The target is the DUF4177 domain-containing protein from Actinopolyspora righensis.

Target sequence: MGFLSRTKESKIGSEAQQAYDNGQTRFAARLNFPMTHHGLSGEIPDWSKQIEAIERIGWRCEFFSVAQDFKGRPEAYLLFGRD

Starting binder sequence: DSPYRTVVVKSEKGNEYQLTFSKKGRLVNLLLIRVKDYDSKKNYIVSARRDKKDPNKYTITLRRGDEVLDEFEYKVR

Backbone model:
């Protein structure tokens, strides 16, 4: 998890940058539960880092939705706008 | 030391939610960690919508299938 997880400004970050540069006013993203995350810890650090990366471009998360099945893997659906 | 602040919020209905905020007070993680009368045959969706007038205010909604089980506001300090 360590070194490789730090290089993940990732496909989603690039897509967010392209959408921003193209003048889009909304950006929608889906975040999967990381394949290497085995525990059901509260925080999912990859999500936090990815959201911050998207917001650093200039996006602002307006809606954050998480589908949770306590037996399955949670998925997050995010809608970003611009301020 | 983590740049994030994580809080556990217990609603008046007894459900517990984990919210994680950045140093700028923006929600970066959201999880349902306890629900009263859990039904393993249903899907649960927890959502947070940021208020347009007060960027530190979020409306948290918990749904089970098409039923709203819980809804409340949380203001980041």
């Amino acid at each position: 998890m360590g070194f490789l997880s730090r290089t993940k400004e990732s496909k989603i970050g690039s897509e967010a940058q392209q959408a921003y540069d193209n003048g889009q006013t909304r950006f929608a993203a889906r975040l999967n539960f990381p394949m290497t995350h085995h525990g059901l810890s509260g925080e999912i650090p990859d999500w936090s880092k990815q959201i911050e990366a998207i917001e650093r471009i200039g996006w602002r998360c307006e809606f954050f939705s998480v589908a949770q099945d306590f037996k399955g893997r949670p998925e997050a659906y995010l809608l970003f706008g611009r301020d | 030391d983590s740049p994030y602040r994580t809080v556990v919020v217990k609603s008046e209905k007894g459900n517990e939610y984990q919210l994680t905020f950045s140093k700028k007070g923006r929600l970066v993680n959201l999880l349902l960690i306890r629900v009263k009368d859990y039904d393993s045959k249903k899907n649960y969706i927890v959502s947070a919508r940021r208020d347009k007038k007060d960027p530190n205010k979020y409306t948290i909604t918990l749904r089970r299938g098409d039923e709203v089980l819980d809804e409340f506001e949380y203001k980041v300090r």

All structures and binding effects described here are computed predictions, not experimental measurements.

## Round 1: A48G

The short version for A48G: likely much worse binding than the starting design. Binder A48, on strand 4, forms a backbone hydrogen bond with target F64, and the mutant cannot be placed reliably on the target. Glycine could make the same bond, so the cost may lie in its flexibility, which tends to destabilize a β-strand.

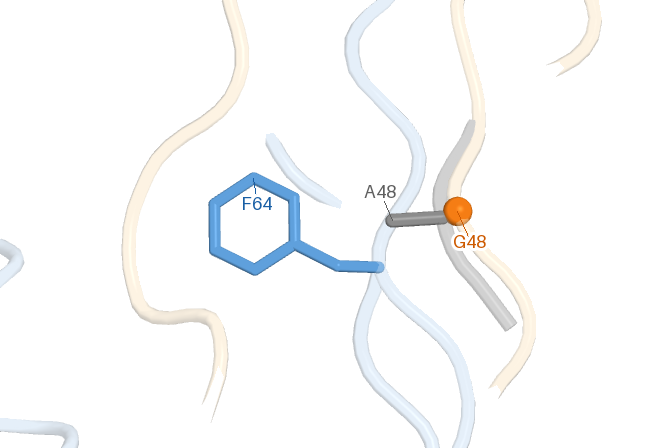
A48G beside target F64, with the old side chain in gray, the new residue in orange and the target in blue. Throughout, dashed lines are the polar contacts of just the one model drawn; only those that persist from model to model count as bonds in the text.

## Round 2: L30S

After L30S, the binder is predicted to show a large loss in affinity relative to the running best. L30, on binder strand 3, rests against target F64 and V66, whereas the serine variant has no well-defined binding position. A small polar side chain is presumably a poor cover for these hydrophobic residues.

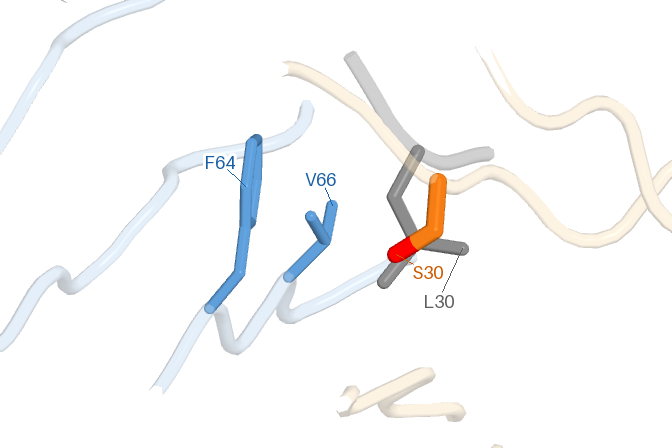
L30S laid onto the earlier design's pose, with target F64 and V66.

## Round 3: L31M

Per the model, binding after L31M moves downward from the running best. Binder L31, also on strand 3, contacts target I44 and P74. Methionine is similarly hydrophobic but longer and more flexible, which suggests that hydrophobicity alone is not enough here. The mutant complex is too uncertain to supply a specific cause.

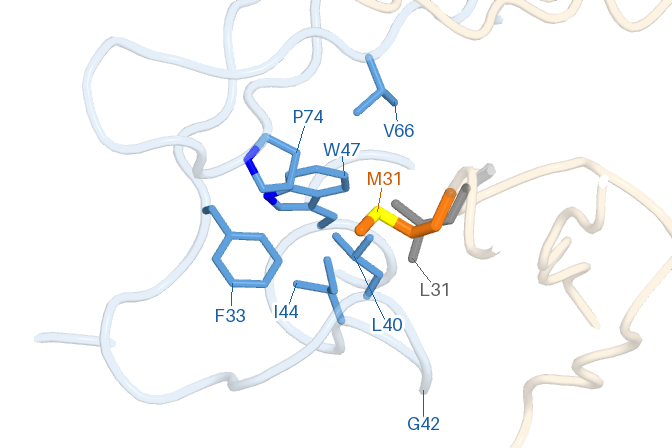
L31M among target residues including I44, W47, V66 and P74.

## Round 4: L27Y/A48I

Once L27Y/A48I is introduced, the design is expected to become a far weaker binder. Both original residues meet target F64: the loop residue L27 through its side chain, and A48 through its backbone. With both enlarged, no dependable complex emerges. Crowding around target F64 is plausible, although this round cannot assign it to either mutation.

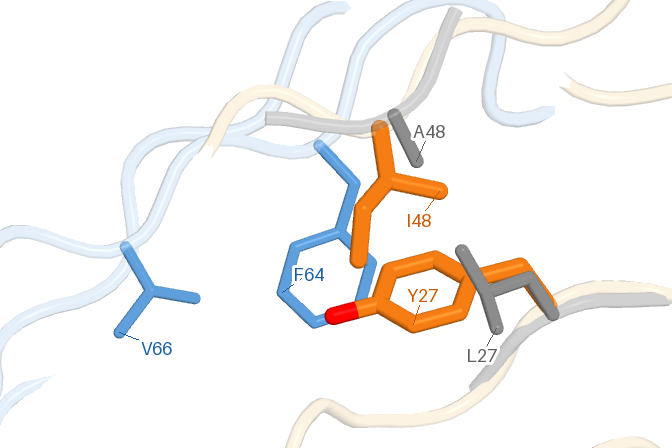
L27Y/A48I laid onto the earlier design's pose, with target F64 and V66.

## Round 5: R26K/L31M

Introducing R26K/L31M is predicted to lower binding sharply. The binder's loop residue R26 forms a salt bridge with target E55 and lies against target R60 despite their like charges. The double mutant's placement is uncertain, so the fate of these contacts is unknown. Its loss exceeds that of L31M alone, suggesting that lysine adds a cost in this background even though it preserves the charge.

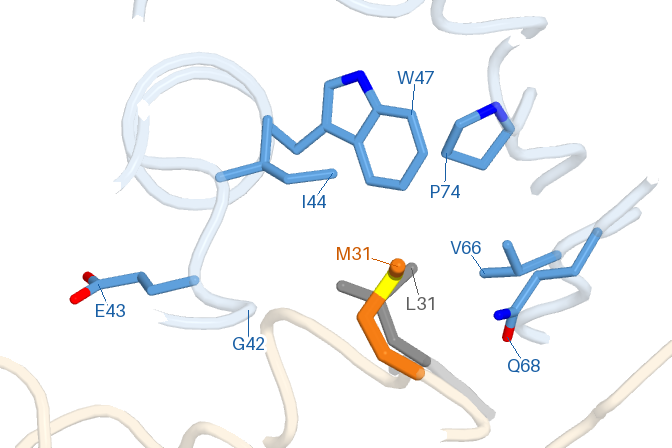
The L31M mutation of this pair, with target residues including I44, W47, Q68 and P74.

## Round 6: Q18A

Were the binder to take on Q18A, the expected result would be essentially no change in binding. Q18, on binder strand 2, hydrogen bonds to the backbone of target G42. Alanine loses that bond but still touches G42, while binder R26 gains contact with target E55. The bond may be worth little because water can satisfy the same groups. The starting design remains the running best.

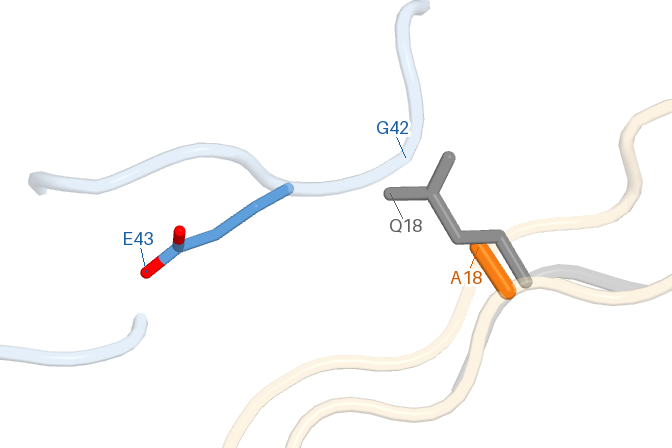
Q18A beside target G42 and E43.

## Round 7: R50M

For R50M, the short answer is likely better binding. On binder strand 4, arginine makes a salt bridge with target D83 and a hydrogen bond to the backbone of target C61. Methionine gives up both, keeps the backbone pairing with target E62 and adds packing against that residue. Binder R26 now bonds to the C61 backbone instead.

Closer packing and less positive charge near target R60 may outweigh the lost salt bridge. R50M is carried forward in the new running best.

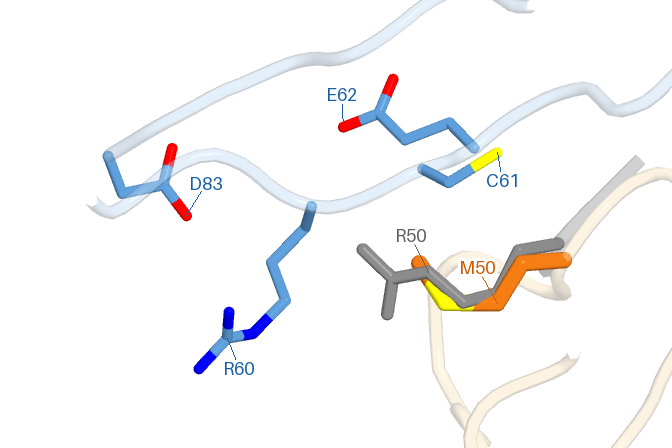
R50M with target R60, C61, E62 and D83.

## Round 8: N29P

After N29P, the modelled affinity falls far below that of the running best. N29, on binder strand 3, hydrogen bonds to target S48 and the backbone of target I44. Proline trades these bonds for nonpolar contacts with target W47, I51, F64, A76 and L78. Other contacts shift too, and binder R26 loses its links to target E55 and C61.

Proline lacks a backbone NH and restricts the chain's geometry, so it may distort the strand. More hydrophobic contact does not necessarily mean a better fit.

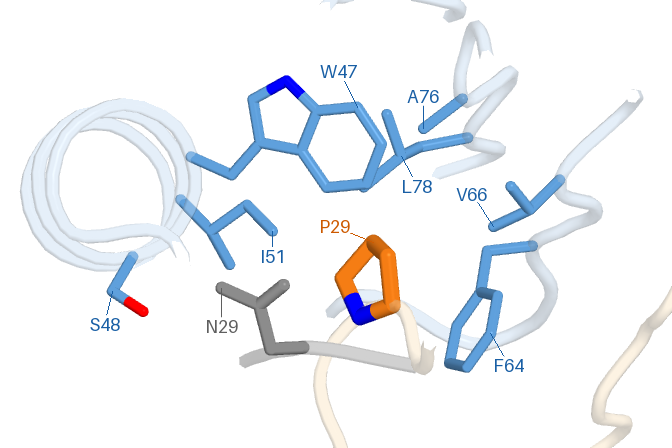
N29P with target residues including W47, S48, I51 and F64.

## Round 9: I45V

According to the model, I45V moves binding neither up nor down to any clear degree. Binder I45, on strand 4, only grazes target S65, V66 and A67, and valine settles against A67. Both side chains are β-branched and suit a strand, which probably explains the tolerance. The mutation is not retained.

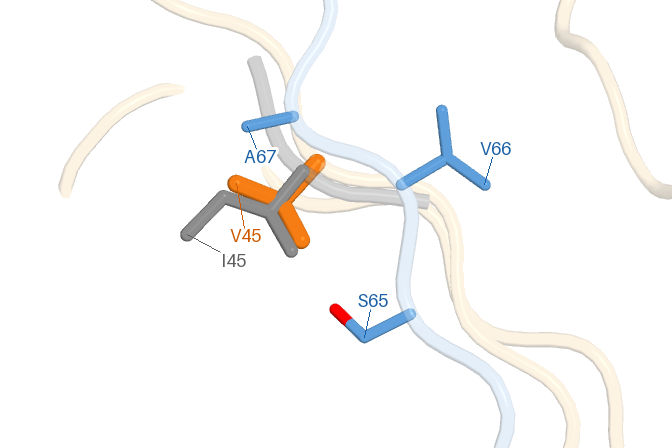
I45V alongside target S65, V66 and A67.

## Round 10: L27W/L31Q

Once L27W/L31Q is in place, the design is predicted to bind much more weakly. Binder W27 still meets target F64, while Q31 exchanges leucine's contacts with target I44 and P74 for a hydrogen bond to the backbone of target L40. Binder N29 loses its bonds to target I44 and S48, and binder R26 its bond to target C61. The interface appears to shift, but either mutation could be responsible.

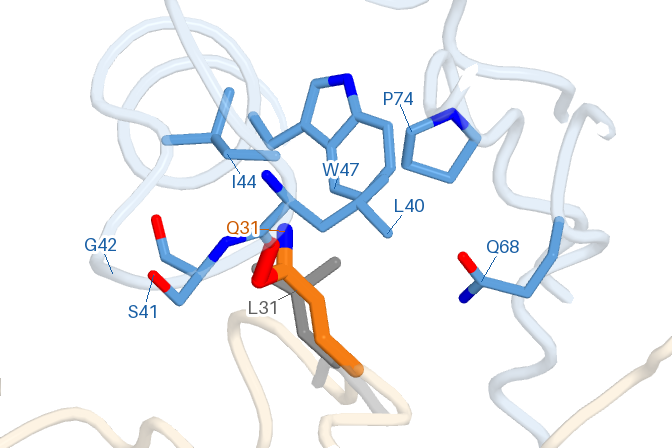
The L31Q mutation of this pair, with target residues including L40, I44 and P74.

## Round 11: L30Y

Introducing L30Y is expected to lower binding greatly. Leucine's fit against target F64 and V66 gives way to a complex that cannot be modelled with confidence. Since both the smaller serine and the larger tyrosine fare badly, binder position 30 seems to need a nonpolar side chain of about leucine's size.

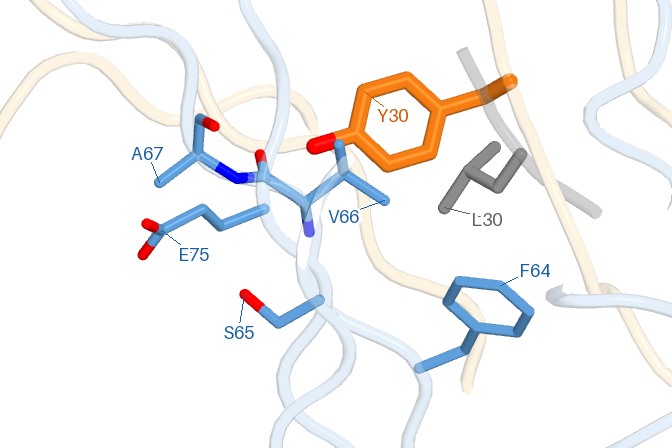
L30Y laid onto the earlier design's pose, with target residues including F64, S65 and V66.

## Round 12: N29I/S47L

Were the binder to adopt N29I/S47L, the predicted result would be a severe loss of binding. Binder S47, on strand 4, touches target F63 and hydrogen bonds to target S65, while binder N29 bonds to target I44 and S48. Neither new side chain can hydrogen bond, and no convincing bound arrangement is found. Lost polar contacts or added bulk could explain this, but the two mutations are not separated.

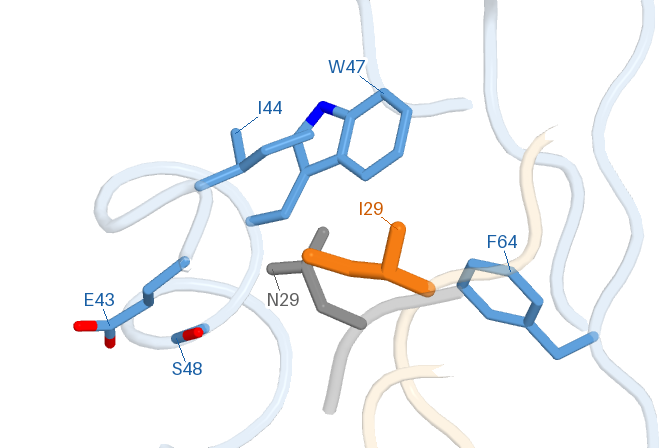
The N29I mutation of this pair, with target E43, I44, W47, S48 and F64.

## Round 13: Y4I/R26H

The short version for Y4I/R26H: likely no real change. Y4, on binder strand 1, contacts target E43 and S48 and hydrogen bonds to target E52, whereas isoleucine makes no lasting contact. Binder H26 replaces the salt bridge to target E55 with a hydrogen bond and stays against target R60, but loses the bond to target C61. Both positions appear tolerant, although opposing effects could cancel. Neither mutation is kept.

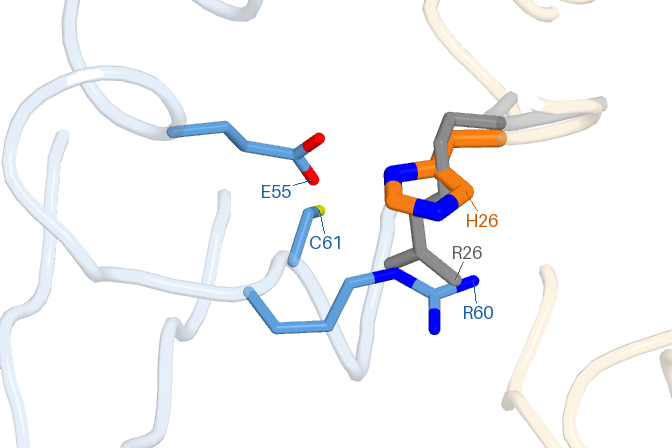
The R26H mutation of this pair, with target E55, R60 and C61.

## Round 14: Y4K

After Y4K, the binder is computed to show rough parity in affinity with the running best. Lysine loses tyrosine's contacts with target E52 but forms a salt bridge with target E43, and binder R26 lets go of target C61. Together with the previous round, this suggests that position 4 contributes little overall. Tyrosine stays.

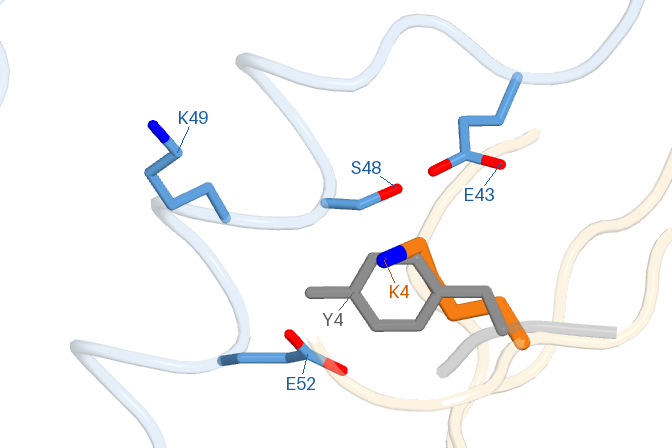
Y4K with target E43, S48, K49 and E52.

## Round 15: T6S/R49S

Per the model, binding after T6S/R49S moves downward. Binder T6, on strand 1, only brushes target E43, and serine has no steady partner. Binder R49, on strand 4, lies against target F63, which serine hardly reaches. The bond from binder R26 to target C61 also disappears. Uncovering the aromatic ring is a reasonable explanation, though neither mutation is tested alone.

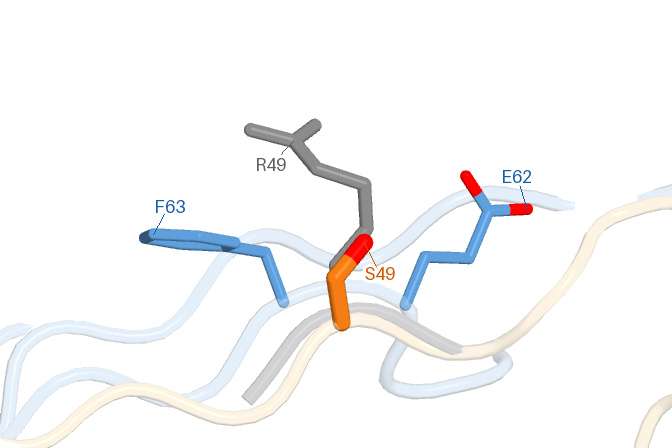
The R49S mutation of this pair, with target E62 and F63.

## Round 16: L27Y

Once L27Y is introduced by itself, the design is modelled as a far weaker binder. Leucine sits against target F64, but the tyrosine variant has no trustworthy placement. L27Y is thus damaging even without A48I. The result with L27W/L31Q fits the same inference: this loop position has little room for a large aromatic ring.

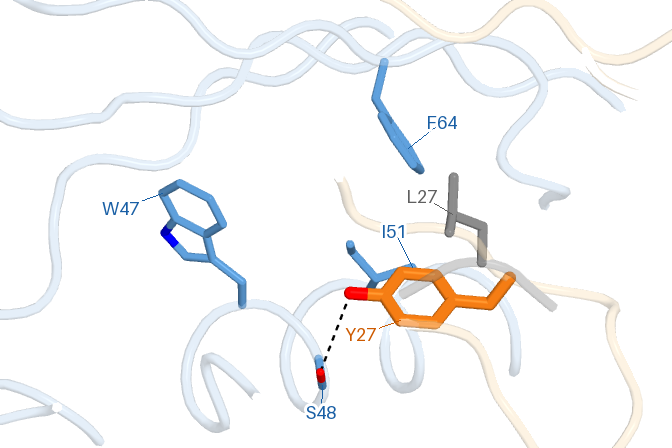
L27Y with target W47, S48, I51 and F64.

## Round 17: L31Q/Y44F

Introducing L31Q/Y44F is predicted to raise binding to the target. Binder Q31 keeps contact with target P74 but not target I44. In a binder loop, F44 loses the backbone bond that tyrosine makes with target Q68 and only skims target V66 and A67. Binder N29 switches its hydrogen bond from the backbone of target I44 to that of G42, and leaves target W47.

These contacts do not readily explain the gain, and neither mutation can take sole credit. L31Q is evidently acceptable in this setting, which casts suspicion on L27W in round 10. The pair joins R50M in the running best.

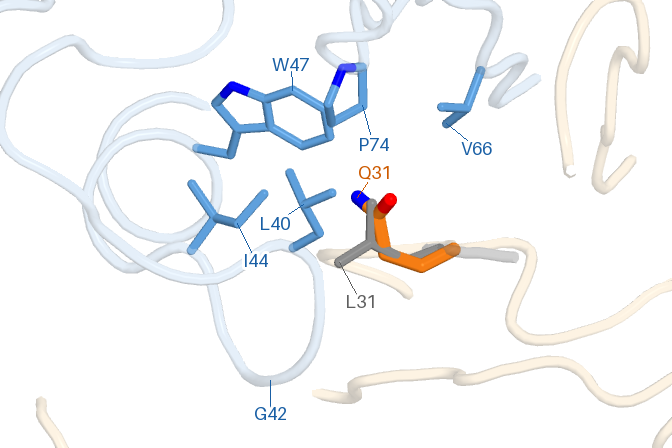
The L31Q mutation of this pair, with target residues including G42, I44, W47 and P74.

## Round 18: S22T

Were the binder to take on S22T, the expected result would be an improvement in binding. On binder strand 2, serine scarcely reaches target E52, whereas threonine packs against it. Binder R26 regains its bond to target C61 but loses packing with target E55, and binder Q31 leaves target P74. Threonine's extra methyl group and preference for β-strands may both help. S22T is carried forward.

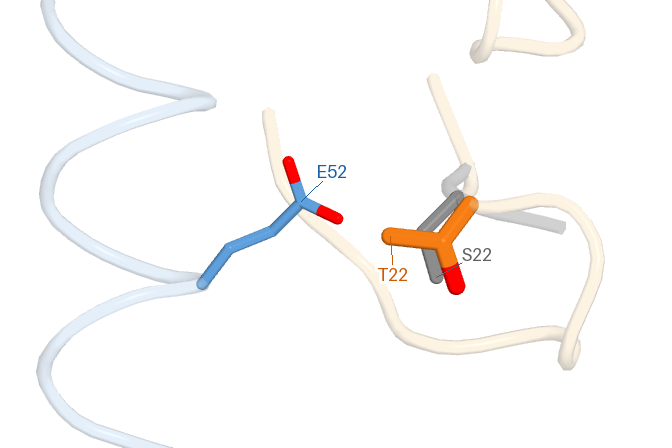
S22T beside target E52.

## What the predictions favor

The best design overall carries S22T/L31Q/Y44F/R50M. Its interface is modelled with confidence, and its predicted binding is far better than that of the starting design.

Final binder sequence: DSPYRTVVVKSEKGNEYQLTFTKKGRLVNLQLIRVKDYDSKKNFIVSARMDKKDPNKYTITLRRGDEVLDEFEYKVR

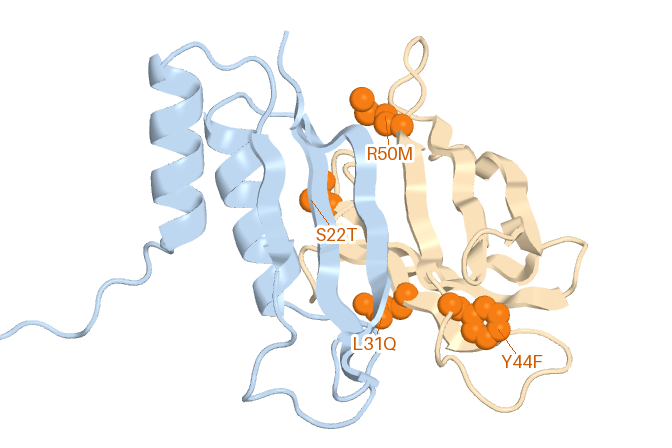
The whole final complex, with the target in pale blue, the binder in pale orange and side chains that differ from the start as orange spheres.

The predictions favor a binder that pairs with the target's exposed strand, with binder V46, A48 and M50 making backbone hydrogen bonds to target V66, F64 and E62. Along this binder strand, alanine is preferred to glycine at 48 and methionine to arginine at 50. Paired mutations suggest, less firmly, keeping a small polar residue at 47 and a long side chain at 49 to cover target F63.

Beside the strand, target F64 is best served by leucines at binder positions 27 and 30. Asparagine is favored at 29, where it bonds to the backbone of the target's G42–I44 loop, and threonine at 22, against target E52. Glutamine at 31 and phenylalanine at 44 are supported only as a pair. Binder positions 4, 18 and 45 tolerate the changes tried, while arginine, or possibly histidine, at 26 supplies a polar link to target E55.

The predictions argue against glycine at 48, proline at 29, large aromatic rings at 27 or 30, serine at 30 and methionine at 31. They also disfavor making positions 29 and 47 hydrophobic together.